# Substitutions in a minibinder against a DUF3310 domain-containing protein

The target is a DUF3310 domain-containing protein from a marine sediment metagenome.

Target sequence: MISPDYYKHGGIEPIEYIKAQGWFPALACGNIVKYLTRYPYKNGIEDLEKAKTYLDWLIEYERKMENNN

Starting minibinder: MMTEEEIEEEVARIFRKNMKGVIEEAEKIKEKLEKILSGDLDPEETPKDVSEMLEDFIKAILKAMEKSMKEVREFLEEEEEEEEQ

The predicted pose of the binder on its target:
């Protein structure tokens, strides 16, 4: 059972703690590899843009972790 | 003597610390992709550039994982030795 009061007290949801613990970097890396690998076989430049999107997210994640340190 | 929670925190710290090399490589790839996507580089080189970026990124990930596994093993072995001695 999920209580409505979760989001009233900390401003930080459990998913953001999970991201801080490292799940998101692994997900982002997997997608970067996926789209760079696919680039010559499937969607060309579109896959490069997708890879860049995950690169941006990975770098932003790391900057947030450094500021919290 | 460390608690189980402190051990888990140290292991997580080791993995996070060793991701810095992956992030540095991600920054290099982002800069290169921005140039490729804006047309600042020779498009005939793009397939080669992407292949090199992919290889370098995978190597950075593998290096981070290998280093993390080694450091975790060394940390756990040092913890075990201190309890025995």
């Amino acid at each position: 059972m999920i209580s409505p009061d979760y989001y009233k007290h900390g401003g930080i949801e459990p998913i953001e703690y999970i991201k801080a613990q490292g799940w998101f970097p692994a997900l982002a890396c997997g997608n970067i590899v996926k789209y760079l690998t696919r680039y010559p076989y499937k969607n060309g430049i579109e896959d490069l843009e997708k890879a860049k999107t995950y690169l941006d997210w990975l770098i932003e994640y790391e900057r947030k972790m450094e500021n919290n340190n | 003597m460390m608690t189980e929670e402190e051990i888990e925190e140290e292991v997580a710290r080791i993995f996070r610390k060793n991701m810095k090399g992956v992030i540095e490589e991600a920054e290099k790839i982002k800069e290169k992709l921005e140039k490729i996507l804006s047309g600042d580089l020779d498009p005939e080189e793009t397939p080669k550039d992407v292949s090199e970026m992919l290889e370098d990124f995978i190597k950075a990930i593998l290096k981070a994982m290998e280093k993390s596994m080694k450091e975790v093993r060394e940390f756990l072995e040092e913890e075990e030795e201190e309890e025995e001695q």

All structures and binding effects described here are computed rather than measured, and may be mistaken.

1. The binder mutant P47I+F57N greatly underperforms the starting design in silico, leaving that design as the reference, the best so far. Binder P47 only grazes target Y39, whereas F57 lies against target C29, I32 and V33. The mutant cannot be placed reliably on the target. Putting a small amide on this hydrophobic patch is the likelier cause, although the substitutions are not tested separately.

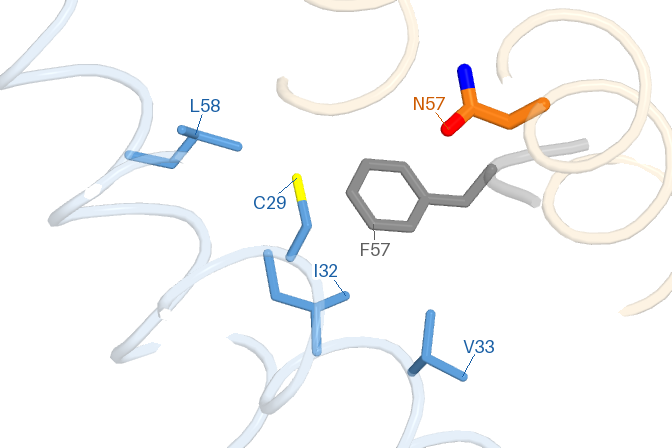
F57N, laid onto the earlier design's pose, with the old side chain in gray, the new one in orange and target C29, I32, V33 and L58 in blue. Each close-up shows one of several predicted models, with close polar atoms joined by dashes; the text counts only contacts that most of the models share.

2. With V22F+L54Y+I61M, predicted affinity decreases. In the reference, binder L54 rests on target V33, L36 and T37, while V22 skims target C29 and I61 packs against it. No dependable binding mode emerges for the mutant. The larger or longer side chains may crowd this face of the target.

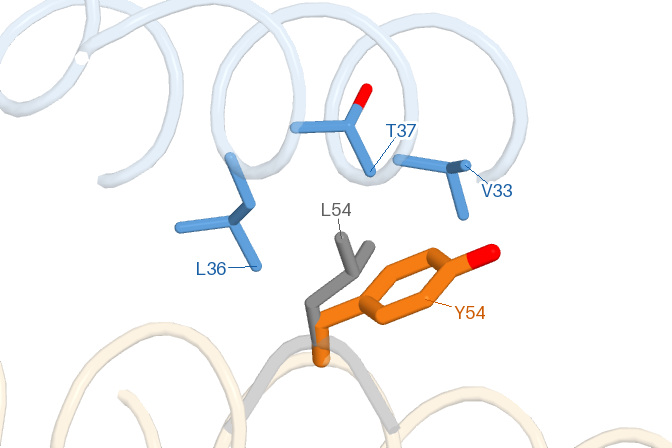
L54Y beside target V33, L36 and T37.

3. K30H+L54M is expected to reduce affinity sharply. Binder K30 lies along target I59 and forms a salt bridge with D56, which the shorter, mostly neutral histidine is unlikely to preserve. Methionine also lengthens the side chain facing target V33, L36 and T37. The mutant's placement is too uncertain to show which matters more.

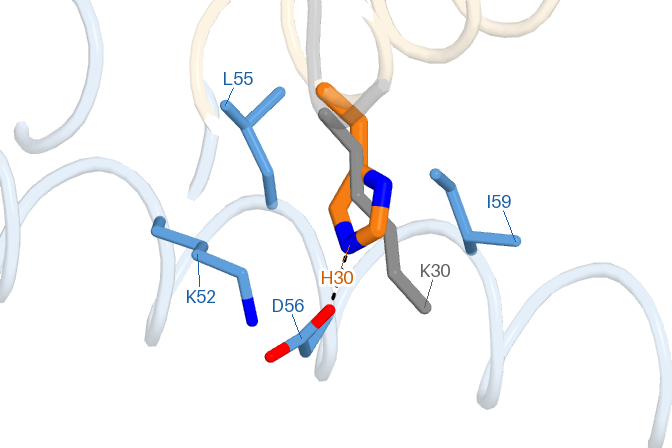
K30H with target K52, L55, D56 and I59.

4. K20R+E27M leaves predicted affinity about the same, and the reference is retained. Binder K20 hardly reaches target E62, and R20 makes no persistent contact. M27 packs against target I59 as E27 does, presumably because either side chain can offer its aliphatic stem.

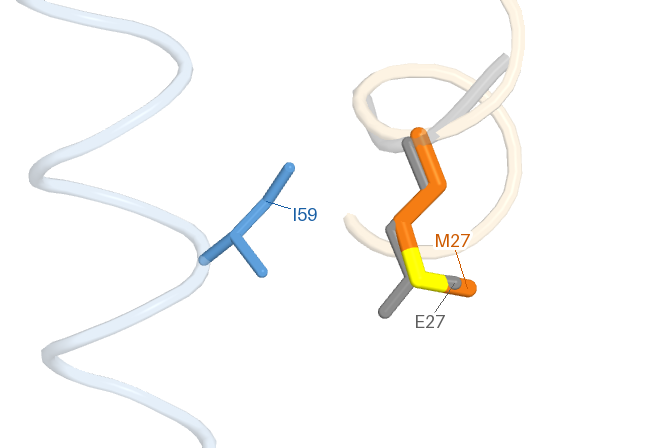
E27M next to target I59.

5. The mutant I23R+V50W underperforms in silico. Binder I23 sits against target L58 and E62, and V50 against target L36, Y39 and L48. Arginine could in principle pair with the glutamate, but no convincing complex is obtained. Both sites may favor compact hydrophobic residues over such large replacements.

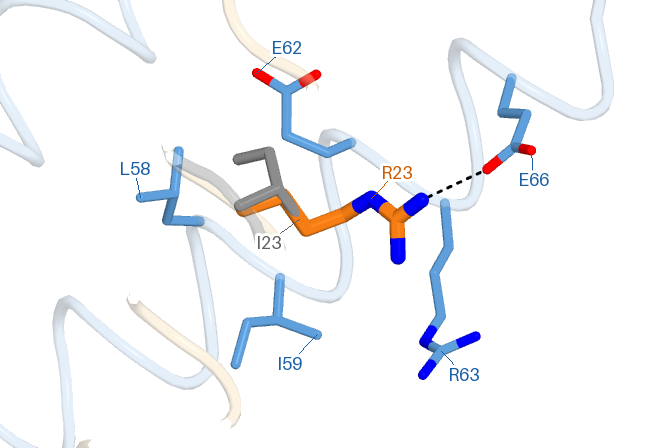
I23R among target L58, I59, E62, R63 and E66.

6. For R16S+I58Y, predicted affinity is essentially unchanged, so neither substitution is kept. Binder S16 preserves the contact with target M65 and adds a hydrogen bond to E62, but Y58 only brushes target V33, on which I58 packs. Binder M19, I23 and I29 gain packing, while T46 loses target Y39 and V50 loses target L36 and L48. The gains and losses may cancel.

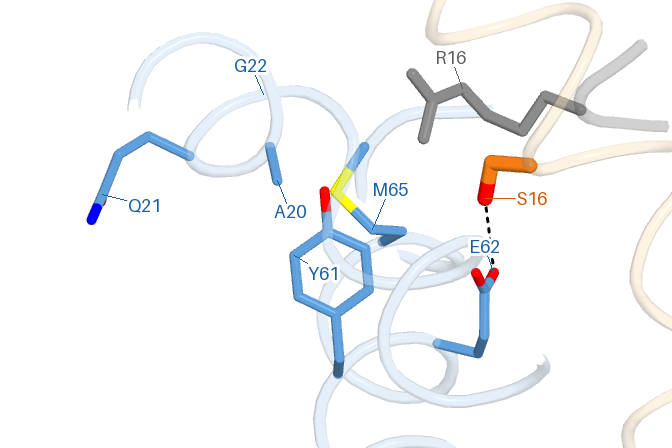
R16S with target A20, Q21, G22, Y61, E62 and M65.

7. Predicted affinity decreases steeply with I29T+F57K. Binder I29 covers target L55, and F57 covers target C29, I32 and V33. The substitutions bring a hydroxyl and a charge to these largely nonpolar surfaces, and the binding mode becomes uncertain. Together with mutant 1, this suggests that position 57 needs a hydrophobic side chain.

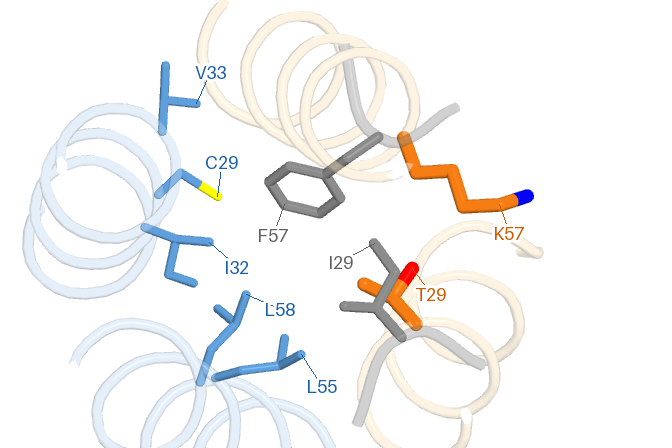
F57K and I29T with target C29, I32, V33, L55 and L58.

8. P43I+P47R outperforms the reference in silico and replaces it. Binder P43, in a loop, has no lasting target contact, whereas I43 packs against target Y39, I45 and L48. R47, in the second helix, trades proline's faint contact with target Y39 for packing on P40. Elsewhere, binder I29 and L33 gain target L36 and L37 gains target K52, while K30, T46 and V50 give up some packing. The newly covered hydrophobic patch plausibly explains the gain, though removing the prolines may also let the backbone adjust.

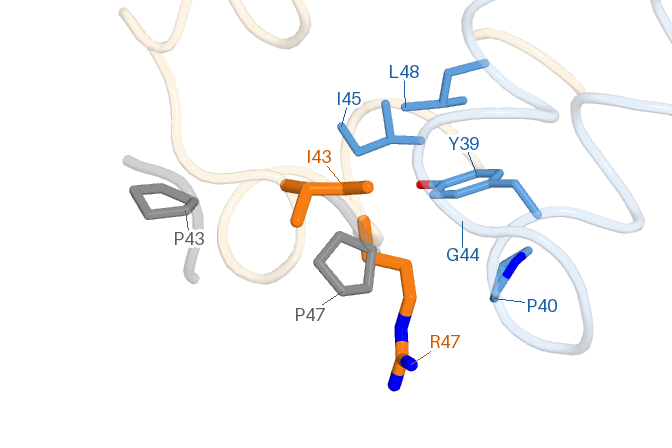
P43I and P47R with target Y39, P40, G44, I45 and L48.

9. R16K+E27L+I43M performs on a par with the new reference in silico and is not adopted. Binder M43 holds the same patch as I43 and also reaches target G44. K16 merely skirts target Y61, E62 and M65. L27 stays on target I59 but forfeits the salt bridge that E27 makes with target R63 in this reference, suggesting that the bridge is dispensable.

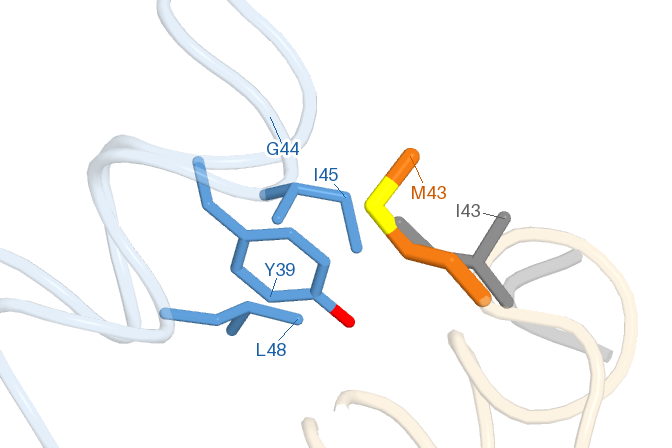
I43M, with the old binder laid onto the new pose, beside target Y39, G44, I45 and L48.

10. A large reduction in affinity is expected from R16F+V22M+V50W. Binder F16 spreads over target E62, M65 and E66, M22 packs on target C29, and W50 contacts target L36 instead of Y39. Binder M19 and K30 also gain packing. However, binder I43 loses target I45 and L48, and L33 loses target L36. Tryptophan, also present in mutant 5, may push the binder off this hydrophobic region, at a cost the new contacts do not repay.

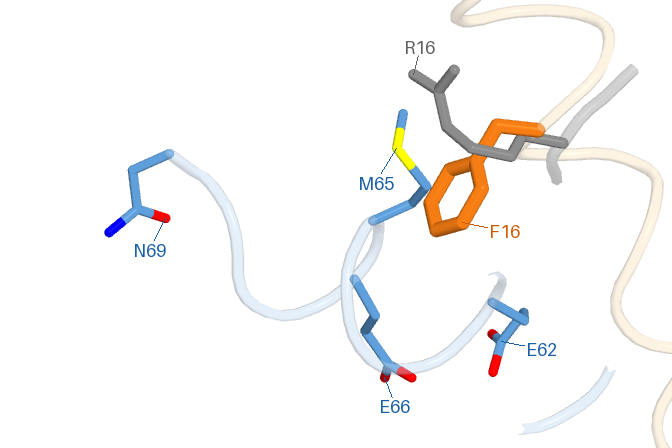
R16F against target E62, M65, E66 and N69.

11. E27N+E34R lowers predicted affinity. Binder N27 still touches target I59 but lacks the salt bridge to R63, a loss tolerated in mutant 9. Replacing binder E34 removes a like charge near target D56, yet R34 abandons the contact with target K52, perhaps repelled by it. Binder V50 regains target L36 and L48, but I29 and L33 lose target L36 and I43 loses target Y39.

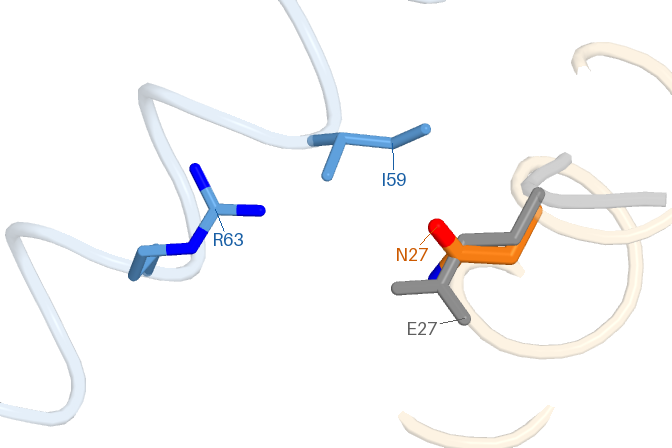
E27N near target I59 and R63.

12. In silico, A26Y+L33Q+I43L underperforms by a wide margin. Binder A26 fits against target I59, probably leaving little room for tyrosine. Binder L33 packs on target L36, L48, A51 and K52, a mostly nonpolar site poorly suited to glutamine. These seem likelier causes than the conservative I43L, but the mutant has no well-defined position on the target from which to judge.

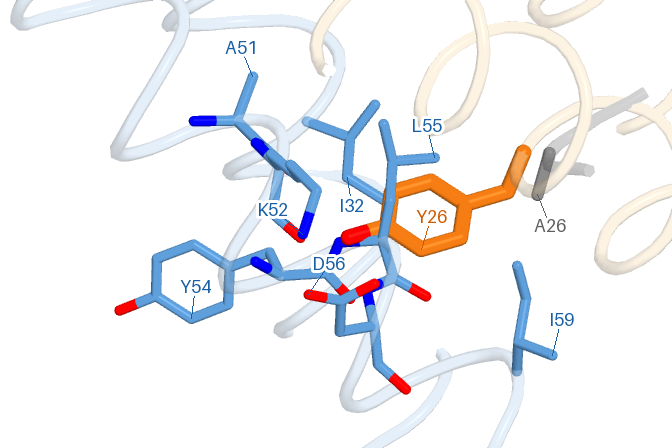
A26Y, laid onto the earlier design's pose, with target I32, A51, K52, Y54, L55, D56 and I59.

13. R16M+L54F is expected to reduce affinity greatly. The substitutions replace the binder residues lying on target M65 and on target V33, L36 and T37, and no reliable complex results. Position 16 tolerates serine and lysine, whereas tyrosine, methionine and now phenylalanine at 54 all accompany losses. Space at 54 may therefore be limited, though no mutant isolates it.

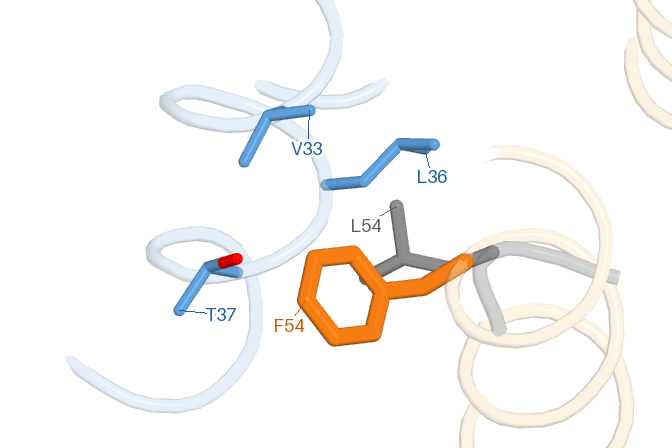
L54F beside target V33, L36 and T37.

14. With K30R+L37I+L54N, predicted affinity increases, and the mutant becomes the reference. Binder R30 keeps the salt bridge to target D56 and the contact with I59 while extending across K52 and L55. N54 gives up target V33, stays on L36 and forms a hydrogen bond with T37. Binder I37 retains target E49 and K52 but loses I45 and L48. The broader reach of arginine and a compact polar partner for the threonine could both contribute.

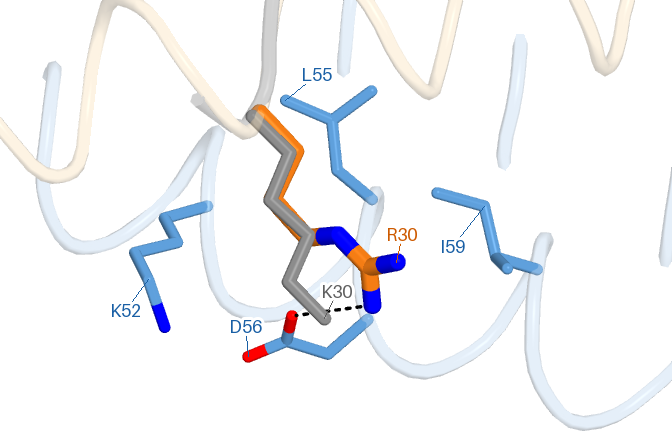
K30R with target K52, L55, D56 and I59.

15. I23V+R30I underperforms the reference in silico. Binder I30 packs on target L55, D56 and I59 but cannot form the salt bridge, and it loses K52. V23 keeps target E62 and exchanges L58 for I59. Binder M19 and I37 gain packing, while L33 loses target A51. Read alongside mutant 3, this points to a preference for a long, positively charged residue opposite target D56.

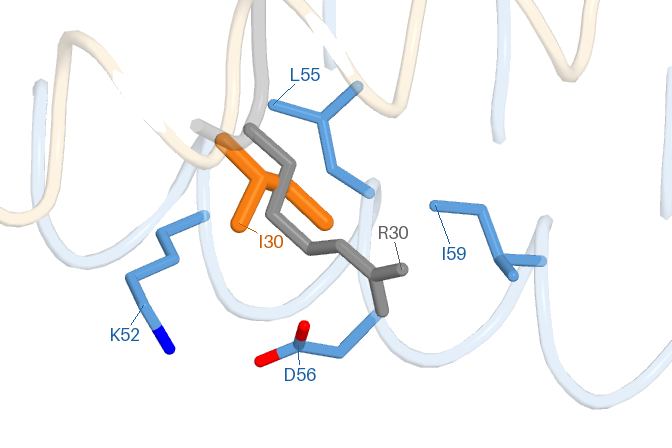
R30I with target K52, L55, D56 and I59.

16. F15R+E27R is expected to enhance affinity, and both substitutions are carried forward. Neither phenylalanine nor arginine at binder position 15 contacts the target consistently, and R27 packs on target I59 as E27 does. The contacts thus do not explain the gain. Added positive charge may complement acidic target residues such as D56 and E62 from a distance.

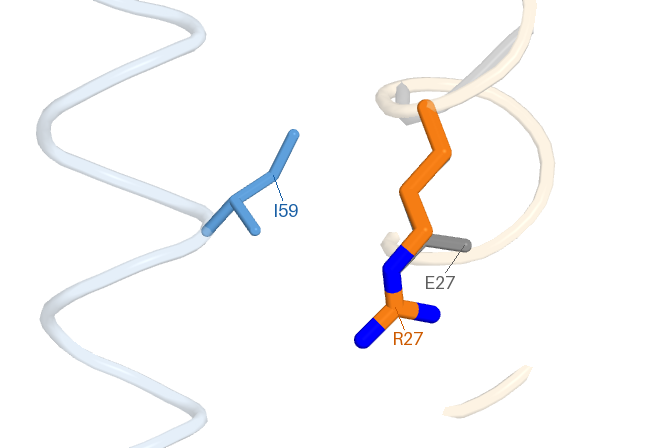
E27R next to target I59.

The best design overall carries F15R+E27R+K30R+L37I+P43I+P47R+L54N. It greatly outperforms the starting design in silico, and its interface is predicted with confidence.

Final minibinder: MMTEEEIEEEVARIRRKNMKGVIEEARKIREKLEKIISGDLDIEETRKDVSEMNEDFIKAILKAMEKSMKEVREFLEEEEEEEEQ

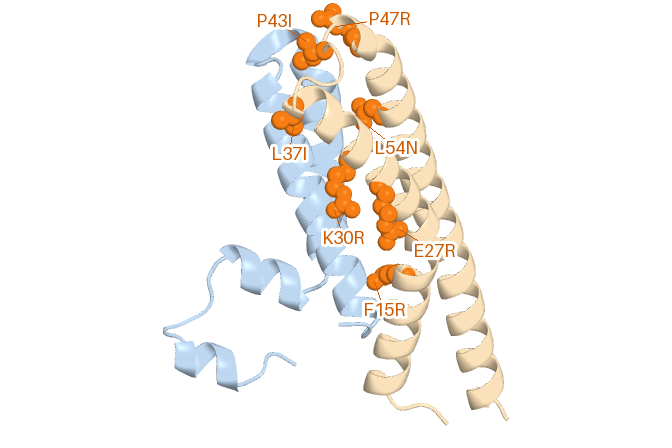
The whole final complex, with the target in pale blue, the binder in pale orange and the side chains that differ from the start as orange spheres.

The predictions favor a binder that covers the target's hydrophobic helical surface with closely fitting side chains, although every preference is inferred from combined substitutions. In the binder's first helix, I23 lies on target L58, a small A26 on target I59, and I29 and L33 on the surface formed by target L36, L48, A51 and L55. In the second, F57, I58 and I61 cover target C29, I32 and V33. Between the helices, isoleucine or methionine at binder position 43 engages target Y39, I45 and L48, with R47 on the neighboring target P40.

Polar residues are favored where the target offers a partner: arginine at binder position 30 for target D56, and asparagine at 54 for target T37. Position 27 accepts varied side chains, and the best design has arginine both there and at 15. The predictions argue against polar or charged replacements at binder positions 29, 33 and 57, against large residues at 23, 26, 50 and 54, and against losing the positive charge at 30. New contacts appear to be of little value when they displace the hydrophobic packing around target L36, I45 and L48.